Side-chain replacements in an antibody against a bacterial thioesterase

The surface covered by this antibody Fv, on a thioesterase from Gammaproteobacteria, consisted of several helical stretches and a loop running into a strand. It offered a mixture of charged side chains, hydrophobic patches and exposed backbone. All structures and binding outcomes described here were predicted by computation, and none was measured.

Target sequence: MVDLIALQALYDAEISLVEPMQLKVVSFVDDSLTVRAPLECNKNHHGTAFGGSLYCGLLLAGWGHVHLLLEEAGLKADIVVSKAEIKYRLPVAQDFEAYTVAPKAEFKQRFLEGVGKKGRGKLELTSRVDVDGKQAAALKVQFTVY

Starting antibody: VH: QVQLVQSGAEVKKPGSSVKVSCKASGGTISTGGLSWVRQAPGQGLEWMGWIAPKINVTNYAQKFQGRVIITADESSNTAYMELNSLKSEDTAVYYCAKGEYLSTSSSKYSSLVDLAIWGQGTMVTVSS VL: DIVLTQTPLSLPVSLGDQASISCRSSQSLVRSFGLTDLHWYLQKPGQSPKLLIYKASNRFSGVPDRFSGSGSGTDFTLKISRVEAEDLGVYFCSQDLLVYPITFGAGTKLELK

Computed backbone of the complex, before any changes:
């Protein structure tokens, strides 16, 4: 069983942007991590979500997901980002949630085996922000464990 | 609190195999991984390998690669270490040690310590 | 492999003395968030090793406050402010950084003069 309270505590203690963004862990169900942030402290000059805040929310959803995978497996590792590509499709004029797309089981298993056997591995995750059922932003990130 | 109880002492002949069990109570063997560590008489500690039971992944020290098999049975909450092709140099006390997530005084979150809880040890004697 | 060098290997004391044991690592044991993967164990005669100090400076449950750990990076120290008879035995440092194998120092035997 994953501990979302512990994940929030880790975010609050170790990731400086979490507090000013008011980023909160929401859920981890069906191999998908969801975090949320209010619009008010994440606005751009047009009154919609700042692209940087959308990126950080999407990135931290992915990072937190990898962290939870490692913890559930009884592993530990330092997680870094090696590649990231974001697409912005719609303005976000509301409080927003970023959620990860469940990774394919074979890629997840290969990643966890690499970390366990060699102390290193790579996993690509996609995370999304939706507005009215449509993709407003998406981030594809390659996470590297060494 | 988790406790680890190991199987009893064994006397073996060179060339044979031994399988030592390690049963957890008061918690599951599946969190934090489980290691095997040995100590020859009058000697220091030597890590042999480790298993992550949830994902069934093992890592063996190079010295034991090919001779050691570490397994876990989550339903019986028991881990096993089998050492094959025994030599007199394998005479030692064999310990299982379980990882635990422990909090630090400087933070509210926990992190893994791989050798947090130890079994009582199993003496394996290899003599001709 | 990460080599841990303990000094001294033997530490004769009188009861009530302060004791200090050093562990030096061949490479840094600090990882993300400042976590330090160096731990101390006590093995009393005829017993299994028991966790004493974890992550360089945190006392494990039930460990008296006369034990303290310090250090970061490569140099670590275990101190006992007033040695008691129950503290006698062999002290090991160990690292469980992300790179296997897990390794141990050679041990420091704390014994009466």
């Amino acid at each position: 069983m994953v501990d979302l309270i512990a994940l929030q505590a880790l975010y609050d203690a170790e990731i400086s942007l979490v507090e000013p963004m008011q980023l909160k862990v929401v859920s981890f169900v069906d191999d998908s991590l969801t975090v949320r942030a209010p619009l008010e402290c994440n606005k751009n000059h047009h009154g919609t979500a700042f692209g940087g805040s959308l990126y950080c929310g999407l990135l931290l959803a992915g990072w937190g997901h990898v962290h939870l995978l490692l913890e559930e497996a009884g592993l530990k590792a330092d997680i870094v980002v090696s590649k990231a590509e974001i697409k912005y499709r719609l303005p976000v004029a509301q409080d927003f949630e970023a959620y990860t797309v469940a990774p394919k089981a074979e890629f997840k298993q290969r990643f966890l085996e690499g970390v366990g056997k060699k102390g290193r591995g790579k996993l690509e995750l996609t995370s999304r922000v939706d507005v009215d059922g449509k993709q407003a932003a998406a981030l594809k990130v390659q996470f590297t464990v060494y | 609190q988790v406790q680890l109880v190991q199987s009893g002492a064994e006397v073996k002949k060179p060339g044979s195999s031994v399988k030592v069990s390690c049963k957890a109570s008061g918690g599951t063997i599946s969190t934090g991984g489980l290691s095997w560590v040995r100590q020859a008489p009058g000697q220091g500690l030597e890590w042999m390998g480790w298993i992550a039971p949830k994902i069934n992944v093992t890592n063996y020290a190079q010295k034991f690669q090919g001779r050691v098999i570490i397994t876990a049975d989550e339903s019986s909450n028991t881990a096993y270490m089998e050492l094959n092709s025994l030599k007199s140099e394998d005479t030692a006390v064999y310990y299982c040690a379980k990882g635990e997530y422990l909090s630090t005084s400087s933070s509210k979150y926990s992190s893994l310590v791989d050798l947090a809880i130890w079994g009582q040890g199993t003496m394996v004697t290899v003599s001709s | 492999d990460i080599v841990l060098t303990q000094t001294p290997l033997s530490l004769p004391v009188s009861l009530g003395d302060q004791a200090s044991i050093s562990c030096r690592s061949s490479q840094s044991l600090v990882r993300s968030f400042g976590l330090t993967d160096l731990h101390w164990y006590l093995q009393k005669p005829g017993q299994s090793p028991k966790l004493l100090i974890y992550k360089a400076s945190n006392r494990f449950s039930g460990v008296p406050d006369r034990f303290s750990g310090s250090g970061s990076g490569t140099d670590f120290t275990l101190k006992i402010s007033r040695v008691e008879a129950e503290d006698l035995g062999v002290y090991f440092c160990s690292q469980d950084l992300l790179v296997y194998p897990i390794t141990f120092g050679a041990g420091t035997k704390l014994e009466l003069k």

Antibody residues are marked HC for the heavy chain or LC for the light chain, and unmarked residues belong to the target. Numbering is sequential along each chain. Each mutant was compared with the parent, meaning the best design up to that point.

In the starting model, the target's loop residue K76 formed salt bridges with HC D114, LC D37 and LC D96, while nearby D78 paired with LC R31 and LC S32. HC Y109 and LC F33 lay against the helix carrying L10 and E14, and CDR-H2 reached across to the helix carrying L112 and G116.

The first mutant, HC G33->R in CDR-H1, was classified by prediction as affinity-enhancing. The glycine had only grazed G74, whereas the arginine came close to K76, a pairing of like charges that would normally be unfavorable. Elsewhere, HC I55 took over from HC W50 against L75, and LC V99 gained contact with G119. These adjustments may have outweighed the repulsion, although the contacts gave no clear explanation. This mutant became the parent.

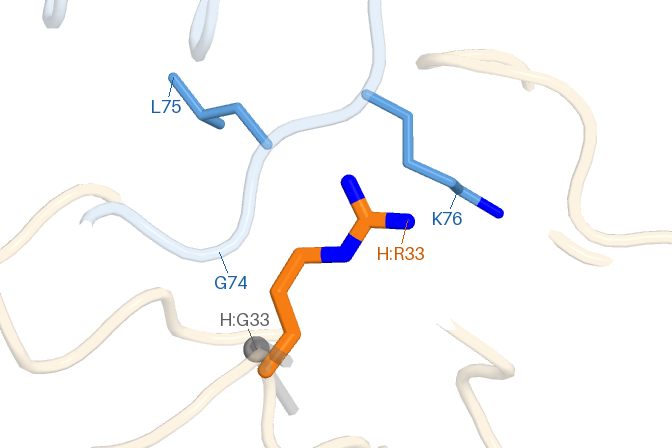
HC G33->R beside target G74, L75 and K76, with the old side chain in gray, the new one in orange and the target residues in blue. Here and below, any dashes link polar atoms that lie close in one sampled model; the text counts only contacts that most of the models share.

With HC L112->W in CDR-H3, the predicted grip on the target was far looser than the parent's. Leucine had lightly brushed G74 and K76, and tryptophan settled against G74. New hydrogen bonds appeared to E72, G74 and Q109, but HC I55 lost L75 and HC V57 lost G116. The bulky ring may have shifted the heavy chain enough to spoil that packing, so leucine stayed.

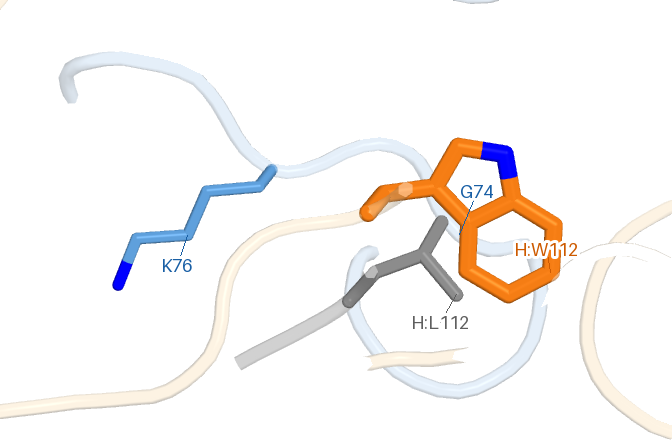
HC L112->W with target G74 and K76.

What HC G32->N did, basically, was sharply reduce predicted binding. At this CDR-H1 position, glycine had made marginal contact with G74, and asparagine merely skimmed E71 and G74, while LC R31 came away from K76. Glycine takes little room and allows unusual backbone angles, either of which the loop may have needed.

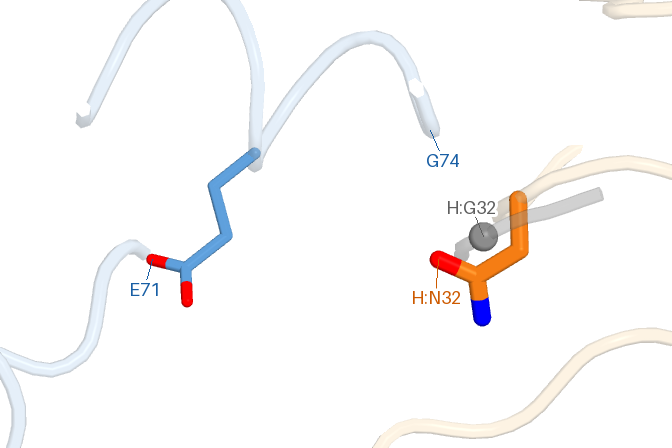
HC G32->N with target E71 and G74.

The CDR-H2 mutant HC N59->S was classified as strongly affinity-reducing in the prediction. The asparagine had hydrogen-bonded to the backbone of G116 in the starting design, though it hardly touched that residue in the parent. With the shorter serine, the antibody could not be placed reliably on the target. So faint a contact did not explain so large a loss.

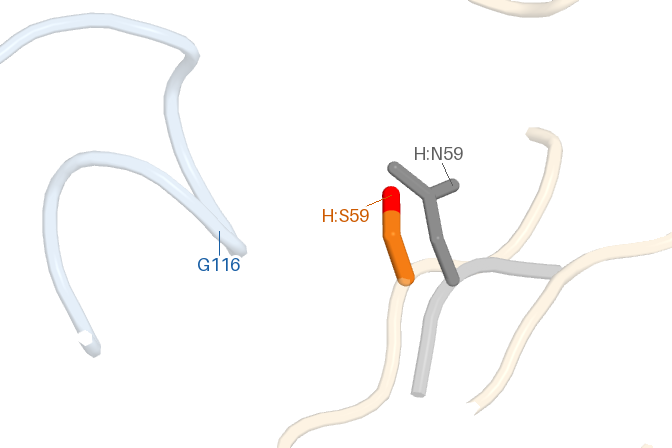
HC N59->S with target G116.

The HC Y101->D variant's modelled grip was much looser than the parent's. This CDR-H3 tyrosine had rested on E71 and hydrogen-bonded to its backbone, and the mutant yielded no dependable binding arrangement. Aspartate lacks the ring and reach of tyrosine, and would probably have brought a negative charge near the glutamate.

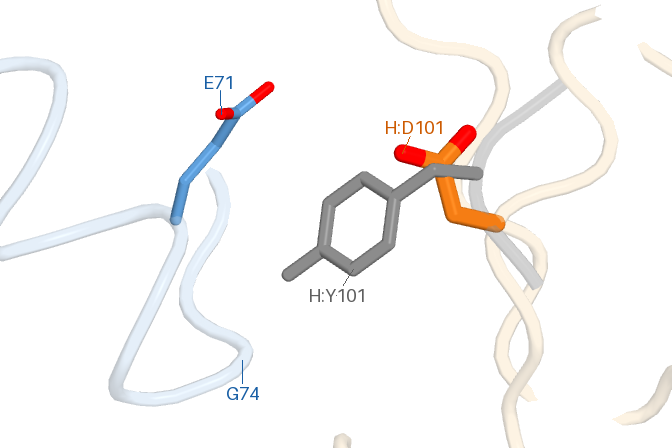
HC Y101->D with target E71 and G74.

In essence, LC D96->G in CDR-L3 cut predicted binding severely. The aspartate had held K76 through both a salt bridge and a backbone hydrogen bond. With glycine, the geometry of the complex became uncertain. Losing the charge partner for K76 was a likely cause, perhaps compounded by a more flexible loop.

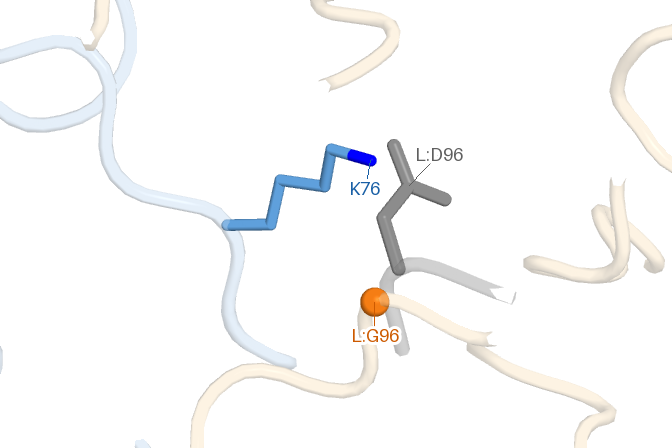
LC D96->G with target K76.

A mutant combining LC S32->N and LC F33->M in CDR-L1 was classified by prediction as about affinity-neutral. Asparagine kept a hydrogen bond and packing with D78, though the backbone hydrogen bond was lost. Methionine covered L10, E14 and W63 as phenylalanine had, suggesting that a flexible hydrophobic side chain could stand in for the ring. Neither replacement was tested alone, and the pair was not carried forward.

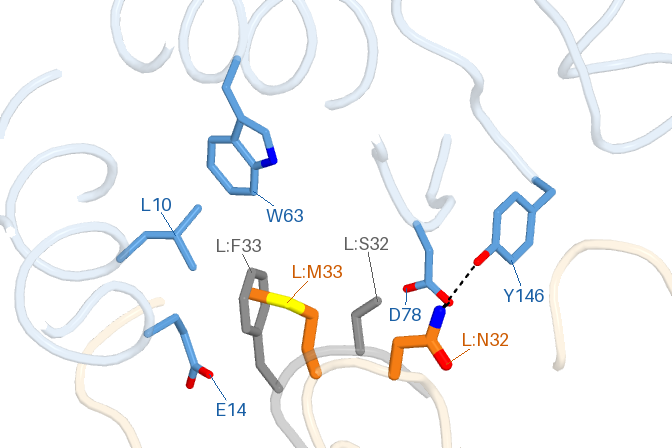
LC S32->N and LC F33->M with target L10, E14, W63, D78 and Y146.

The computed grip of the LC L98->W variant was looser than the parent's. In CDR-L3, leucine had sat against A77, whereas tryptophan leaned on Y146, and LC R31 lost its contact with K76. A larger hydrophobic group apparently gained too little to make up for the packing given up along the target's loop.

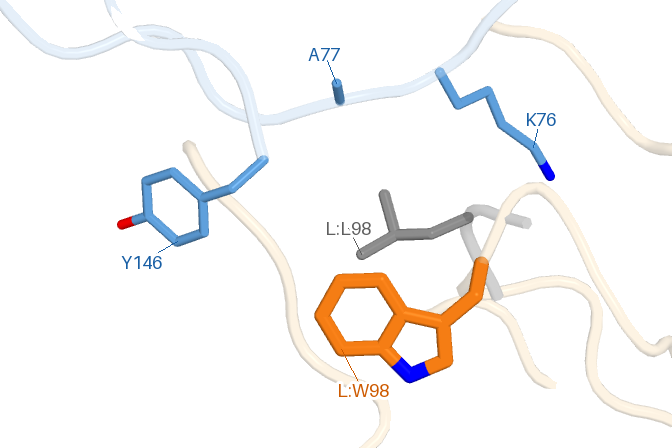
LC L98->W with target K76, A77 and Y146.

What the neighboring replacement LC V99->S did was reduce predicted binding. Valine had nestled against G119, but serine found no lasting contact with the target. The smaller, polar side chain probably filled this space less well, and valine was retained.

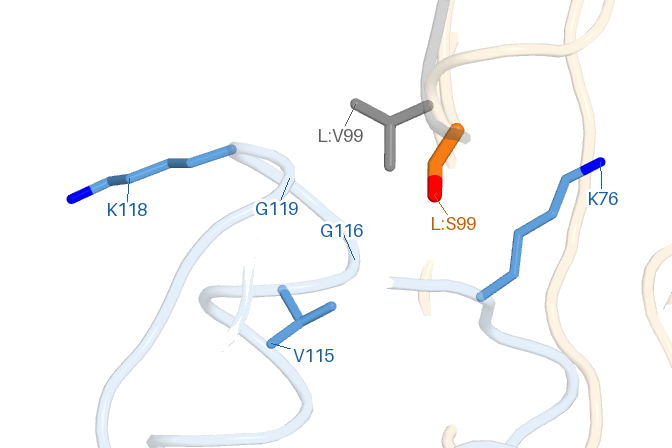
LC V99->S with target K76, V115, G116, K118 and G119.

The mutant pairing HC S110->Y in CDR-H3 with LC Y100->Q in CDR-L3 was computed to be affinity-enhancing. The serine had grazed E71, and the new tyrosine also reached D3 and A6, all only lightly. LC position 100 had no steady target contact before or after. An unfavorable approach of LC K55 to K76 disappeared, as did the packing of LC V99 against G119. Less repulsion may have helped, but neither replacement could be credited alone. Both joined HC G33->R in the new parent.

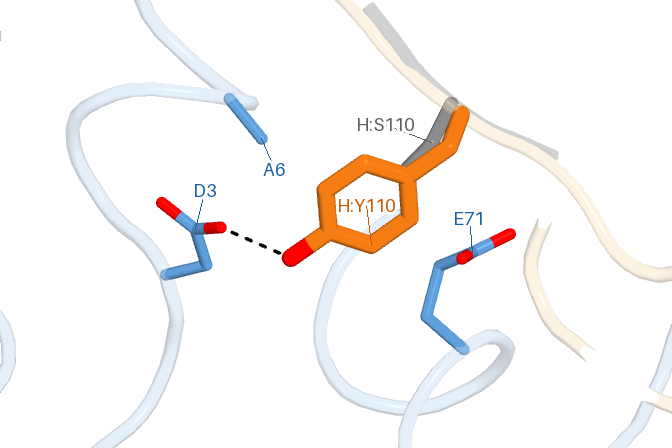
HC S110->Y with target D3, A6 and E71.

The LC L98->R variant's predicted grip was tighter than that of the parent. The leucine's contact with A77 gave way to a salt bridge between arginine and D78. Since tryptophan had fared poorly at this position in an earlier parent, complementary charge was a more plausible explanation than size. This replacement was carried forward.

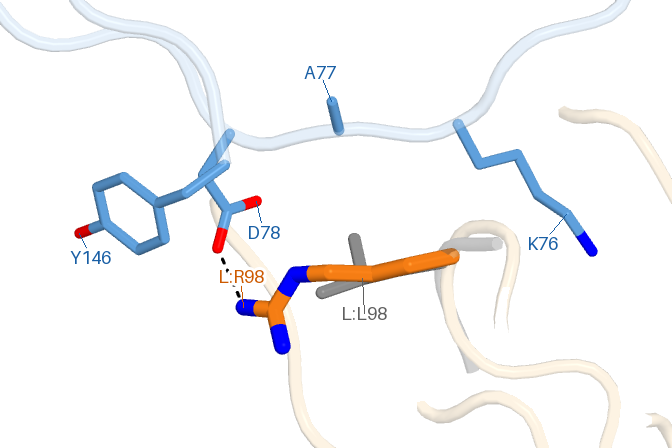
LC L98->R with target K76, A77, D78 and Y146.

Put simply, HC G32->Y reduced modelled binding. Glycine had scarcely touched A73 and G74, while tyrosine pressed against G74, and contacts formed elsewhere with Q109 and A6. However, HC K54 lost its salt bridge to E72, HC Y101 lost its hydrogen bond to E71, and LC K55 again approached K76. Together with the asparagine result, this suggested that a side chain here disturbed the surrounding interface.

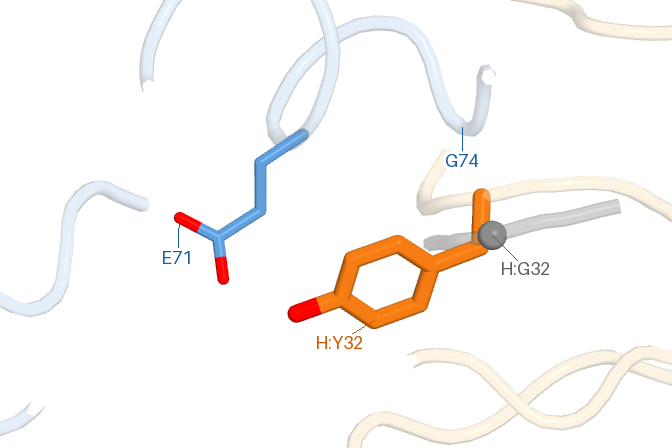
HC G32->Y with target E71 and G74.

For the mutant LC V99->R, the predicted classification was strongly affinity-reducing. In this parent, valine sat within light reach of L75, K76, V115, G116 and G119, and with arginine no trustworthy complex emerged. A long, positive side chain may have been both crowded and repelled by K76. Considering serine too, the site seemed to suit a compact nonpolar residue.

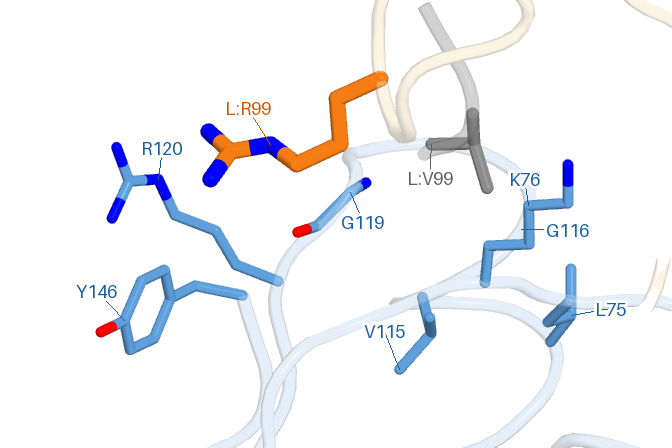
LC V99->R with target L75, K76, V115, G116, G119, R120 and Y146.

The LC F33->Y variant was predicted to grip the target more loosely than the parent did. Tyrosine covered L10, E14 and W63 just as phenylalanine had, and LC R98 even gained a hydrogen bond to the backbone of Y146, so the contacts did not account for the decline. One possibility was a cost for burying the hydroxyl, consistent with the earlier tolerance of methionine in a double mutant.

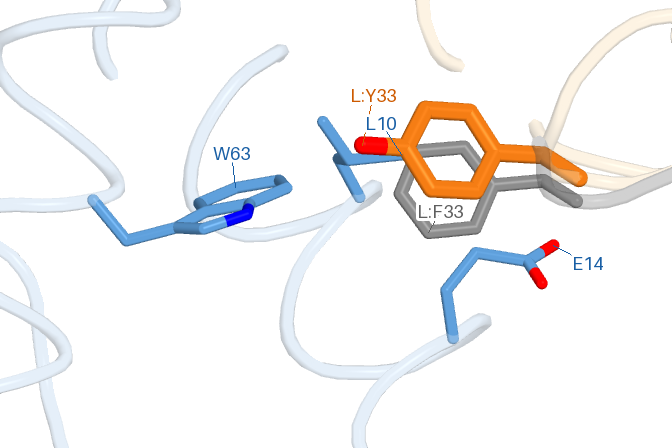
LC F33->Y with target L10, E14 and W63.

The best design overall carried HC G33->R, HC S110->Y, LC L98->R and LC Y100->Q, and its predicted binding was far better than that of the starting antibody.

Final antibody: VH: QVQLVQSGAEVKKPGSSVKVSCKASGGTISTGRLSWVRQAPGQGLEWMGWIAPKINVTNYAQKFQGRVIITADESSNTAYMELNSLKSEDTAVYYCAKGEYLSTSSSKYYSLVDLAIWGQGTMVTVSS VL: DIVLTQTPLSLPVSLGDQASISCRSSQSLVRSFGLTDLHWYLQKPGQSPKLLIYKASNRFSGVPDRFSGSGSGTDFTLKISRVEAEDLGVYFCSQDLRVQPITFGAGTKLELK

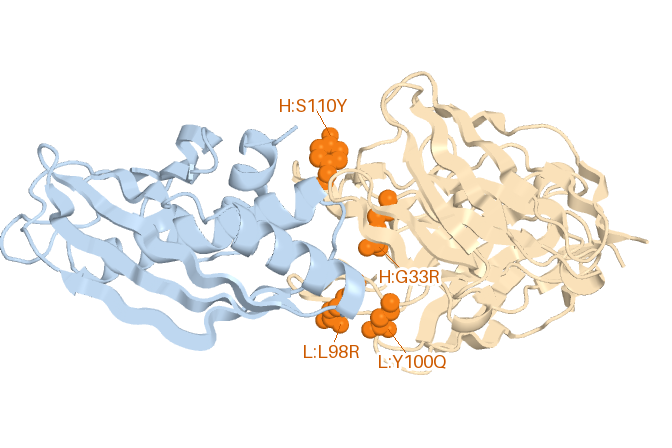
The whole final complex, with the target in pale blue, the antibody in pale orange and the side chains that differ from the start as orange spheres.

Taken together, the predictions favored a binder that met the target's charges: acidic residues at LC 96 and HC 114 for K76, arginine at LC 98 for D78, and lysine at HC 54 for E72. A small hydrogen-bonding residue at LC 32 also served D78, and tyrosine at HC 101 reached the backbone of E71. The helices were covered by a nonpolar side chain at LC 33 and by HC Y109, HC W50, HC I55 and HC V57, although those heavy-chain positions, like HC 54 and HC 114, were never varied. Arginine at HC 33 and the pairing of HC Y110 with LC Q100 were favored for less certain reasons.

The predictions also favored keeping HC G32, HC N59, HC L112 and LC V99, however modest their contacts looked. They argued against removing the acid at LC 96, introducing one at HC 101, adding a hydroxyl to LC F33, placing a polar or positive residue at LC 99, and putting tryptophan at HC 112 or LC 98.